The target is a bacterial acyl carrier protein, with this sequence: MNNRMKYNKVFTTLFNINDSQLNEDFTFNNVENWDSIVHLSLITELEYTFNIMFETEDILSFGSYENGMRILEKYEISFNDV

The starting binder is a nanobody, numbered sequentially along the chain rather than by an antibody scheme: QVQLVESGGGLVQAGGSLRLSCAASRSDIIVFTMGWYRQAPGKQRELVADIRITGGTKYADSVKGRFTIARDNAKNTAYLQMNSLKPEDTAVYYCNALILGDQLELLWGQGTQVTVSS

Predicted complex (target, then binder):
């Protein structure tokens, strides 16, 4: 399973949605059930999935589906061509 | 309002030990992360150690094997045991904590001076 599929599965499972809802508009401000508890669950599942530990600043600035991939590249998780 | 109360800093000779403590002023809140950062004069603040509520830890390479972070979740308190201290460990040490509330909130302590003399 490639990194994009792993990343998407965390979101679809946690938010109980399908892949078609995952786009640049899937943000903390737009998604009603994205509260603090869900946010920490998301962070925890991503840390488990990718075997990383986010810096606190990255937890706070995660913000969206799209930006989360940008943050994960900081941890050597590539979403392009792999 | 929640505050972080830091203690345990001071002056110590090289090779010595210190134990820092950082306690959140309330125990009825969820503290997702607690960590220590340090800043020496003229340098940027850097991570020293971080610990998750679940017990996962992360250390700067420069302190691995010498420093140990632990937490008591019942007291919302973190401890940094600093062994085999070196003059280059001299810095102001800041505790921080990520608090779960209506929104996530990052708190910083006031800082405590650690001075390691040769």
């Amino acid at each position: 399973m490639n990194n994009r599929m792993k990343y998407n599965k965390v979101f679809t499972t946690l938010f109980n949605i399908n892949d078609s809802q995952l786009n640049e508009d899937f943000t903390f401000n737009n998604v009603e059930n994205w509260d603090s508890i869900v946010h920490l669950s998301l962070i925890t599942e991503l840390e488990y999935t990718f075997n990383i530990m986010f810096e606190t600043e990255d937890i706070l600035s995660f913000g969206s589906y799209e930006n989360g991939m940008r943050i994960l590249e900081k941890y050597e998780i590539s979403f392009n061509d792999v | 309002q929640v505050q972080l109360v830091e203690s345990g800093g001071g002056l110590v000779q090289a090779g010595g030990s210190l134990r820092l403590s950082c306690a959140a002023s309330r125990s009825d809140i969820i503290v997702f992360t607690m960590g220590w950062y340090r800043q020496a004069p003229g340098k940027q603040r850097e991570l020293v150690a971080d610990i998750r509520i679940t017990g996962g830890t992360k250390y700067a390479d420069s302190v691995k094997g010498r420093f140990t972070i632990a937490r008591d979740n019942a007291k919302n308190t973190a401890y940094l045991q600093m062994n085999s201290l070196k003059p280059e460990d001299t810095a102001v040490y800041y505790c921080n904590a990520l608090i779960l509330g209506d929104q996530l909130e990052l708190l910083w302590g006031q800082g405590t001076q650690v001075t390691v003399s040769s």

All structures and binding effects here are computed rather than measured, so they may be mistaken.

What happens when the binder receives Phe32Tyr in CDR1 together with Leu104Gly in CDR3?

Result: The pair is predicted to be severely damaging, and the starting design remains the current lead. Phe32 originally rests against the target's Leu40, Ile43 and Ile59, and Leu104 against its Ser36, His39, Leu40 and Leu60. The variant cannot be placed reliably on the target. Glycine removes a whole hydrophobic side chain, a plausible cause, but this step cannot separate the substitutions.

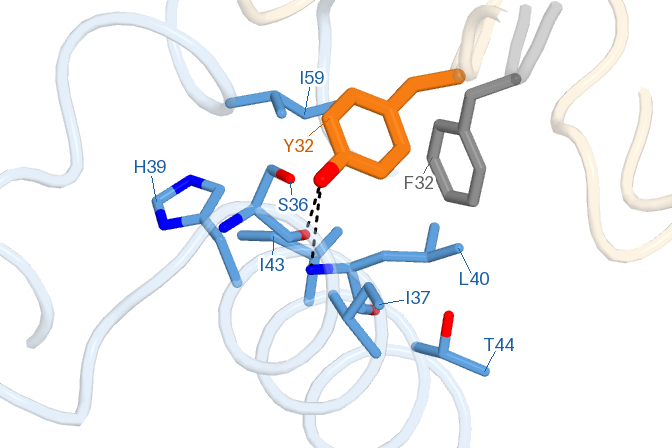
Phe32Tyr near the target's Leu40, Ile43 and Ile59, with the old side chain gray, the new one orange and target residues blue. Dashes in these pictures mark polar contacts in a single prediction; the text goes by what most predictions agree on, which may be fewer bonds.

How does the binder respond to Lys58Arg in CDR2?

Result: The modelled interface improves greatly, making this the current lead. Lysine only lies against the target's Met53. Arginine keeps that contact, reaches Glu55 and hydrogen-bonds to the backbone of Met53 and Phe54. The charge is unchanged, so the benefit probably comes from the broad guanidinium group, which can donate several hydrogen bonds to this target loop.

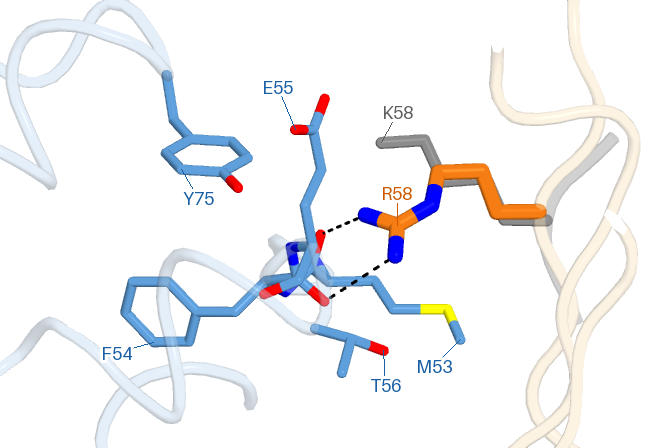
Lys58Arg beside the target's Met53, Phe54 and Glu55.

What follows from Leu98Phe and Asp102Ala, both in CDR3?

Result: This design ranks far worse and is dropped. Leu98 sits against the target's Thr56, Ile59 and Leu60, while the backbone of Asp102 hydrogen-bonds to its Ser36. No dependable binding arrangement emerges afterwards. The ring may crowd the helix, or alanine may alter the loop, but either explanation is a guess.

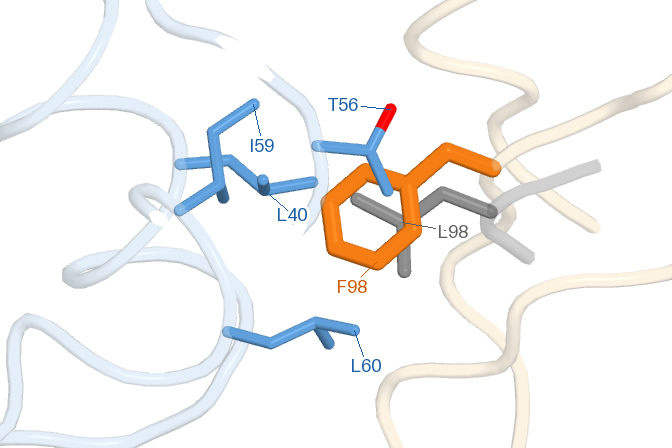
Leu98Phe with the target's Thr56, Ile59 and Leu60.

What is the effect of Gly56Arg in CDR2 with Asp102Glu in CDR3?

Result: The pair brings a predicted gain and joins Arg58 in the current lead. Gly56 hardly reaches the target's Met53, whereas arginine lies against it and hydrogen-bonds to Asn51 and the Ile52 backbone. Glu102 keeps the backbone bond to the target's Ser36, and the binder's Arg58 gains a salt bridge to the target's Glu55. The added reach of Arg56 is the likelier explanation, though it is not tested alone.

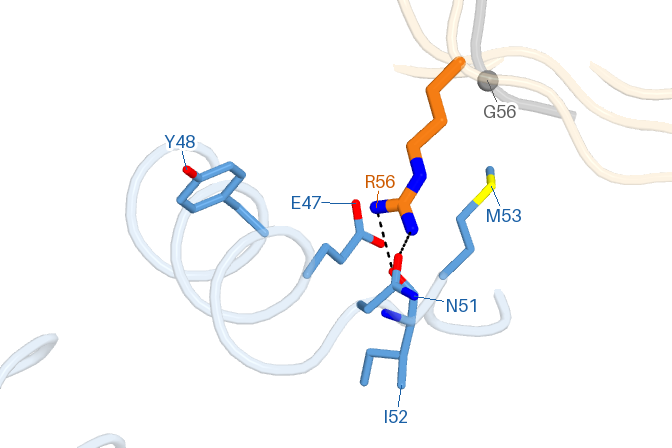
Gly56Arg with the target's Asn51, Ile52 and Met53.

What does Ile29Val in CDR1 do?

Result: The ranking is essentially unchanged, and the current lead keeps isoleucine. Neither side chain makes lasting contact with the target, which probably explains why removing one carbon matters so little.

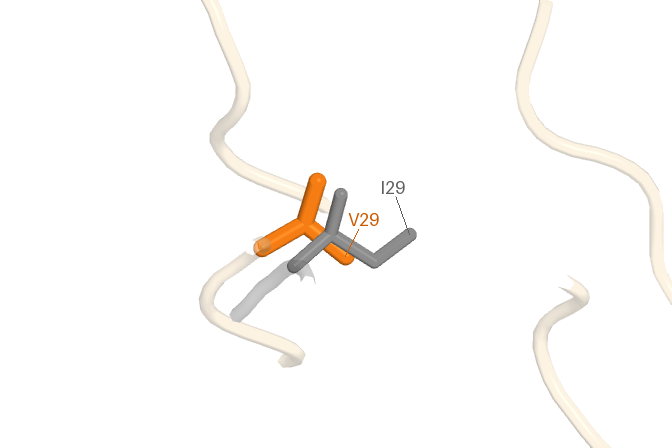
Ile29Val, with no target residue near enough to be drawn.

How does the design fare with Thr54Asp in CDR2 and Gln103Glu in CDR3?

Result: It is more likely to bind, by the model, and both substitutions enter the current lead. Thr54 has no stable partner, but aspartate hydrogen-bonds to the target's Tyr48, whose hydroxyl suits a carboxylate. Nearby, the binder's Arg56 trades its bonds to the target's Asn51 and Ile52 for a salt bridge with Glu47 and packing against Glu47 and Tyr48. Position 103 only grazes the target's Ser36 in either form, so the contacts point toward Asp54 without proving its role.

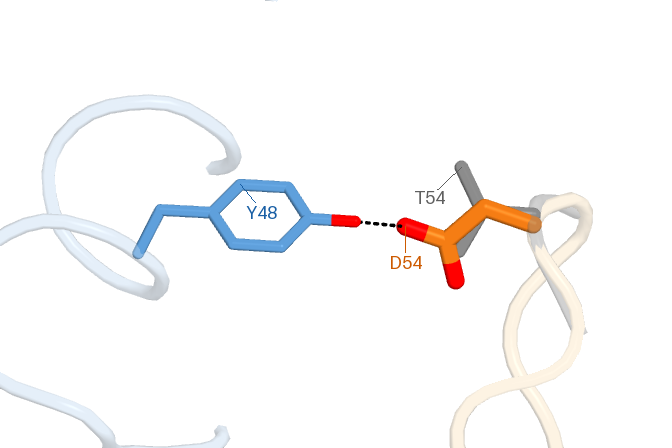
Thr54Asp and the target's Tyr48.

What happens when Phe32Tyr is made alone?

Result: It is predicted to be tolerated, with no clear benefit, so phenylalanine stays. Tyrosine still covers the target's Leu40 and Ile43, losing Ile59 but hydrogen-bonding to Thr44. These changes appear to cancel. That casts suspicion on Leu104Gly in the first step, although the surrounding design has changed since.

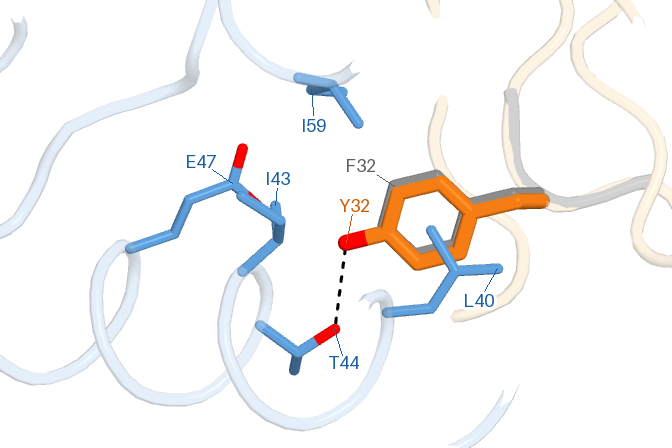
Phe32Tyr among the target's Leu40, Ile43, Thr44 and Ile59.

What comes of combining Arg58Ile in CDR2 with Leu100Met in CDR3?

Result: The modelled interface deteriorates, and neither is kept. Isoleucine still touches the target's Met53 and Glu55, but its hydrocarbon side chain cannot form arginine's hydrogen bonds. Leu100 spans the target's Ser36, Ile37 and Leu40, whereas methionine meets only Leu40. Either loss could matter, and new hydrogen bonds elsewhere to the target's Thr56 and Ser36 evidently do not compensate.

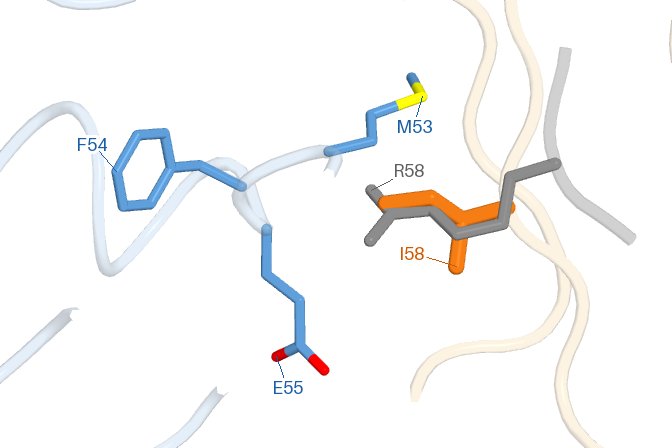
Arg58Ile beside the target's Met53, Phe54 and Glu55.

How about Arg58Pro in CDR2 with Leu104Met in CDR3?

Result: A large predicted loss leaves the current lead in place. Proline retains only the contact with the target's Met53, giving up Glu55 and the backbone bonds, and it may also distort the binder's strand. Met104 stays on the target's Leu40 and Leu60 while exchanging Ser36 for His39. The disruption looks greater at position 58, but the blame cannot be divided.

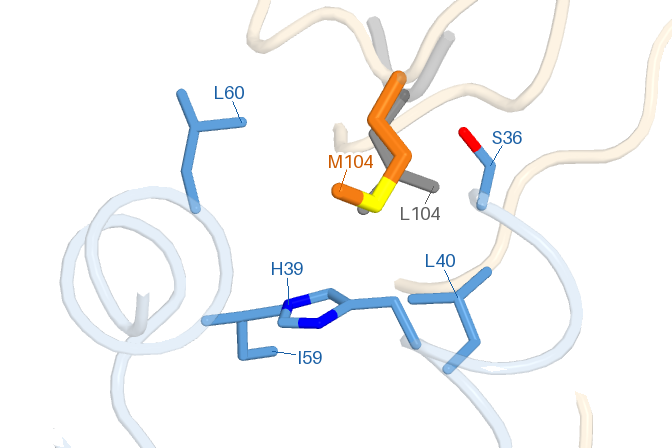
Leu104Met with the target's Ser36, His39, Leu40 and Leu60.

What do Arg56Val in CDR2 and Glu102Arg in CDR3 do together?

Result: The design is much less likely to bind, by the model, and is set aside. Short, uncharged valine keeps the target's Met53 but loses Tyr48 and the Glu47 salt bridge. The binder's Asp54 also lets go of Tyr48, suggesting that these neighbors support each other. Arg102 reverses a charge and loses the backbone bond to the target's Ser36, so both loops may contribute.

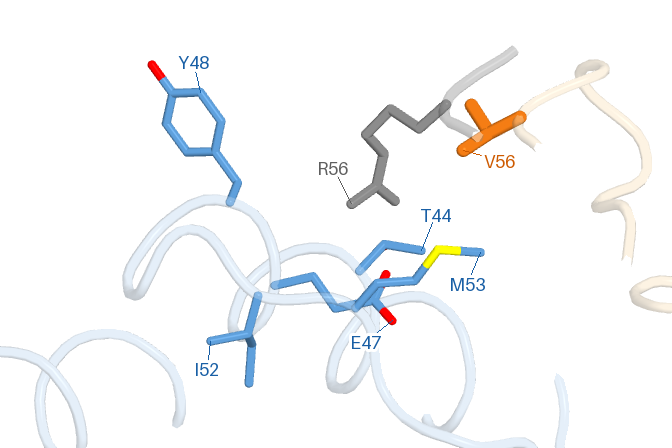
Arg56Val near the target's Glu47, Tyr48 and Met53.

What is the effect of Leu100Tyr in CDR3 on its own?

Result: It ranks worse, so leucine remains. Tyrosine preserves the contacts with the target's Ser36 and Ile37 but loses Leu40. A large, flat ring apparently fits this stretch of helix less well than a compact aliphatic side chain.

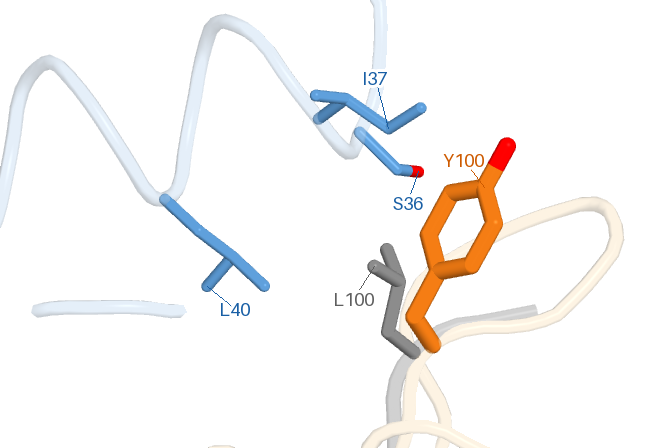
Leu100Tyr with the target's Ser36, Ile37 and Leu40.

What follows from Arg58Asn in CDR2 and Leu104Ala in CDR3?

Result: The combination is predicted to be very damaging and is discarded. Asparagine is polar, yet it only touches the target's Met53, probably being too short to reproduce arginine's bonds. Alanine leaves the target's Leu40 and scarcely brushes Ser36 and Leu60. Polar and hydrophobic contacts thin out together, so neither substitution can be singled out.

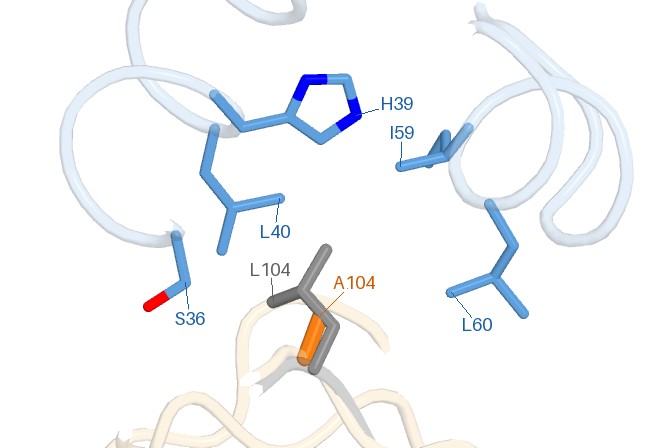
Leu104Ala facing the target's Ser36, Leu40 and Leu60.

What happens when Phe32Tyr accompanies the reversion Asp54Thr?

Result: The outcome is a predicted loss, and the current lead stands. Tyr32 again meets the target's Leu40, Ile43 and Thr44. Threonine loses the bond to the target's Tyr48, and the binder's Arg56 gives up its Glu47 salt bridge and returns to the target's Asn51 and Ile52. Since Phe32Tyr alone is neutral on this same lead, the loss points to the reversion. Asp54 probably both binds Tyr48 and helps position Arg56.

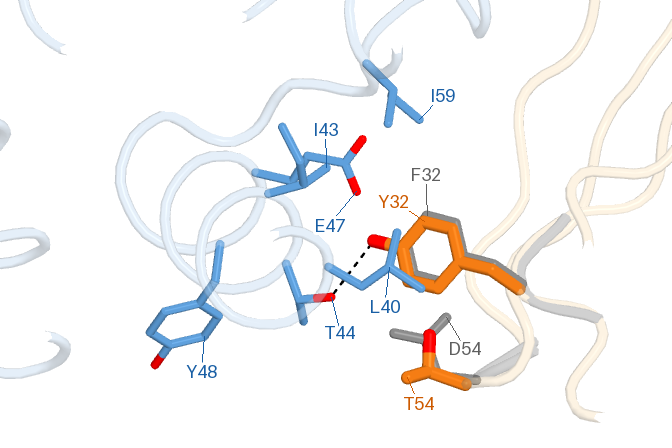
Phe32Tyr and Asp54Thr with the target's Leu40, Ile43, Thr44, Glu47 and Tyr48.

How does the binder take Thr33Gly in CDR1 with Leu104Phe in CDR3?

Result: The modelled interface deteriorates sharply, and both are left behind. Thr33 makes only marginal contact with the target's Thr56, and glycine has no stable contact. Phe104 keeps leucine's target partners and adds His39, while the binder's Leu100 slips off the target's Ile37. These small shifts do not explain so large a drop, though a looser CDR1 or a crowded CDR3 might.

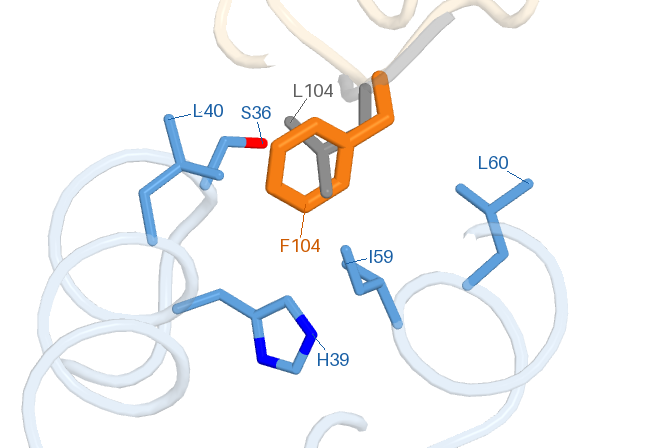
Leu104Phe against the target's Ser36, His39, Leu40 and Leu60.

What does Leu100Pro in CDR3 do?

Result: The design ranks about level with the current lead, which keeps leucine. Proline maintains the contacts with the target's Ser36, Ile37 and Leu40, and the neighboring binder residue Gly101 gains a backbone bond to Ser36. Methionine and tyrosine each lose part of that patch, so covering all of it seems to matter more than size.

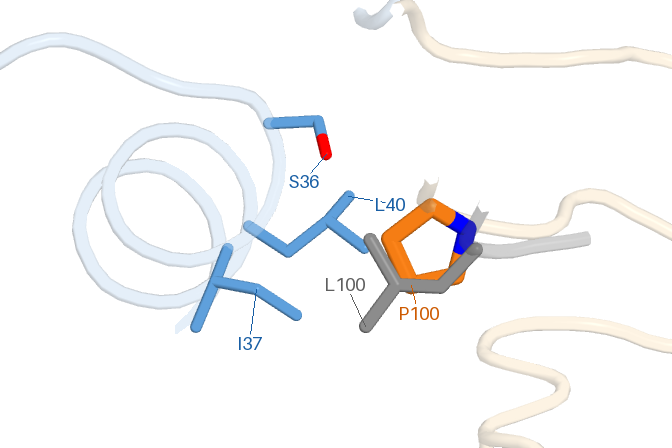
Leu100Pro with the target's Ser36, Ile37 and Leu40.

What comes of Arg52Lys and Asp54Asn, both in CDR2?

Result: The variant ranks far worse and is not carried forward. Lysine preserves Arg52's salt bridge to the target's Glu47 and its contact with Met53, but not its hydrogen bond to the Phe54 backbone. Asparagine loses the target's Tyr48, as does the binder's Arg56. The substitutions are not separated, but this network appears to need more than approximate chemical matches.

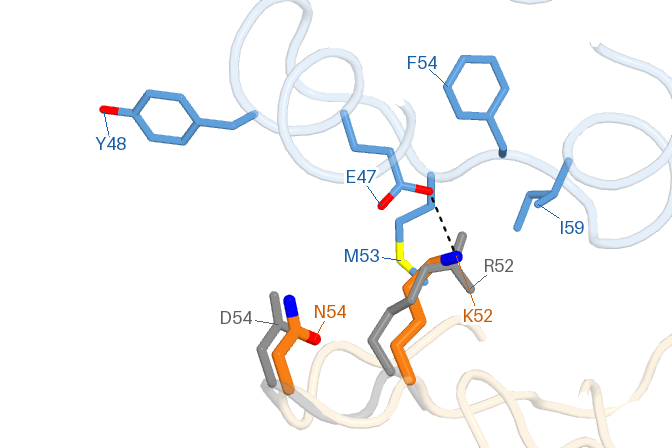
Arg52Lys and Asp54Asn near the target's Glu47, Tyr48, Met53 and Phe54.

How does the design fare with Asp50Val and Arg52Tyr in CDR2?

Result: It is far less likely to bind, by the model, so the current lead is retained. Valine rests on the target's Met53, which aspartate only skims. Tyrosine lies against the target's Thr44, Glu47 and Tyr48, without arginine's salt bridge or backbone bond. The binder shifts: its Phe32 leaves the target's Ile43 and Ile59, and its Asp54 releases Tyr48. Arg52 may help fix the orientation, although valine could share the blame.

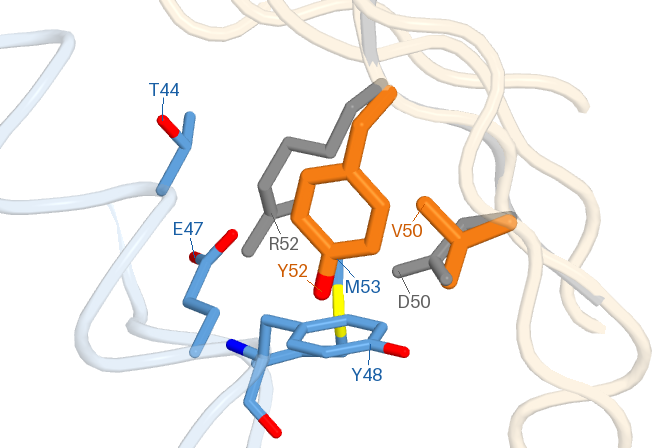
Arg52Tyr and Asp50Val with the target's Thr44, Glu47, Tyr48 and Met53, the old binder overlaid on the new pose.

The best design overall carries Thr54Asp, Gly56Arg, Lys58Arg, Asp102Glu and Gln103Glu. It ranks far better than the start and has a confidently predicted interface: QVQLVESGGGLVQAGGSLRLSCAASRSDIIVFTMGWYRQAPGKQRELVADIRIDGRTRYADSVKGRFTIARDNAKNTAYLQMNSLKPEDTAVYYCNALILGEELELLWGQGTQVTVSS

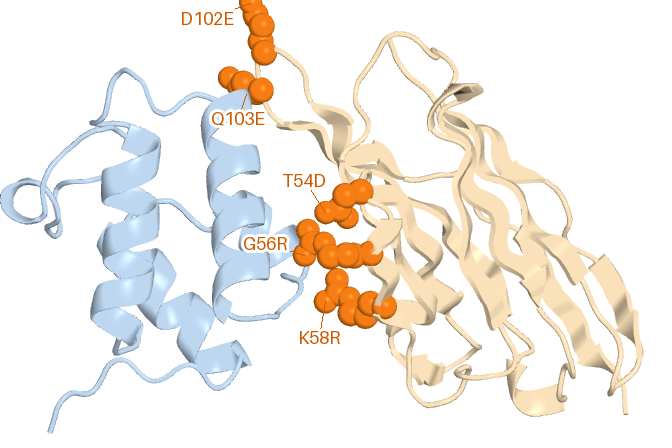
The whole final complex, with the target pale blue, the binder pale orange and the side chains that differ from the start as orange spheres.

The predictions favor a binder that serves two neighboring target surfaces. The largely hydrophobic one, around Ile37, Leu40, Ile43, Ile59 and Leu60, takes an aromatic ring at binder position 32, leucine or proline at 100, and leucines at 98, 104 and 106. The case for Leu98 and Leu104 rests on paired substitutions, and Leu106 is never varied. The backbone of binder residue 102 adds a hydrogen bond to the target's Ser36.

The more polar surface, from the target's Glu47 to Glu55, favors arginines at binder positions 52 and 56 to pair with Glu47, aspartate at 54 to bond with Tyr48, and arginine at 58 to hold the backbone of Met53 and Phe54. Arg58 is the clearest single predicted gain. The model argues against shortening or neutralizing these arginines, swapping in lysine at 52 or 58, removing the charge at 54, and replacing the CDR3 leucines with aromatic rings or, at 104, with very small residues.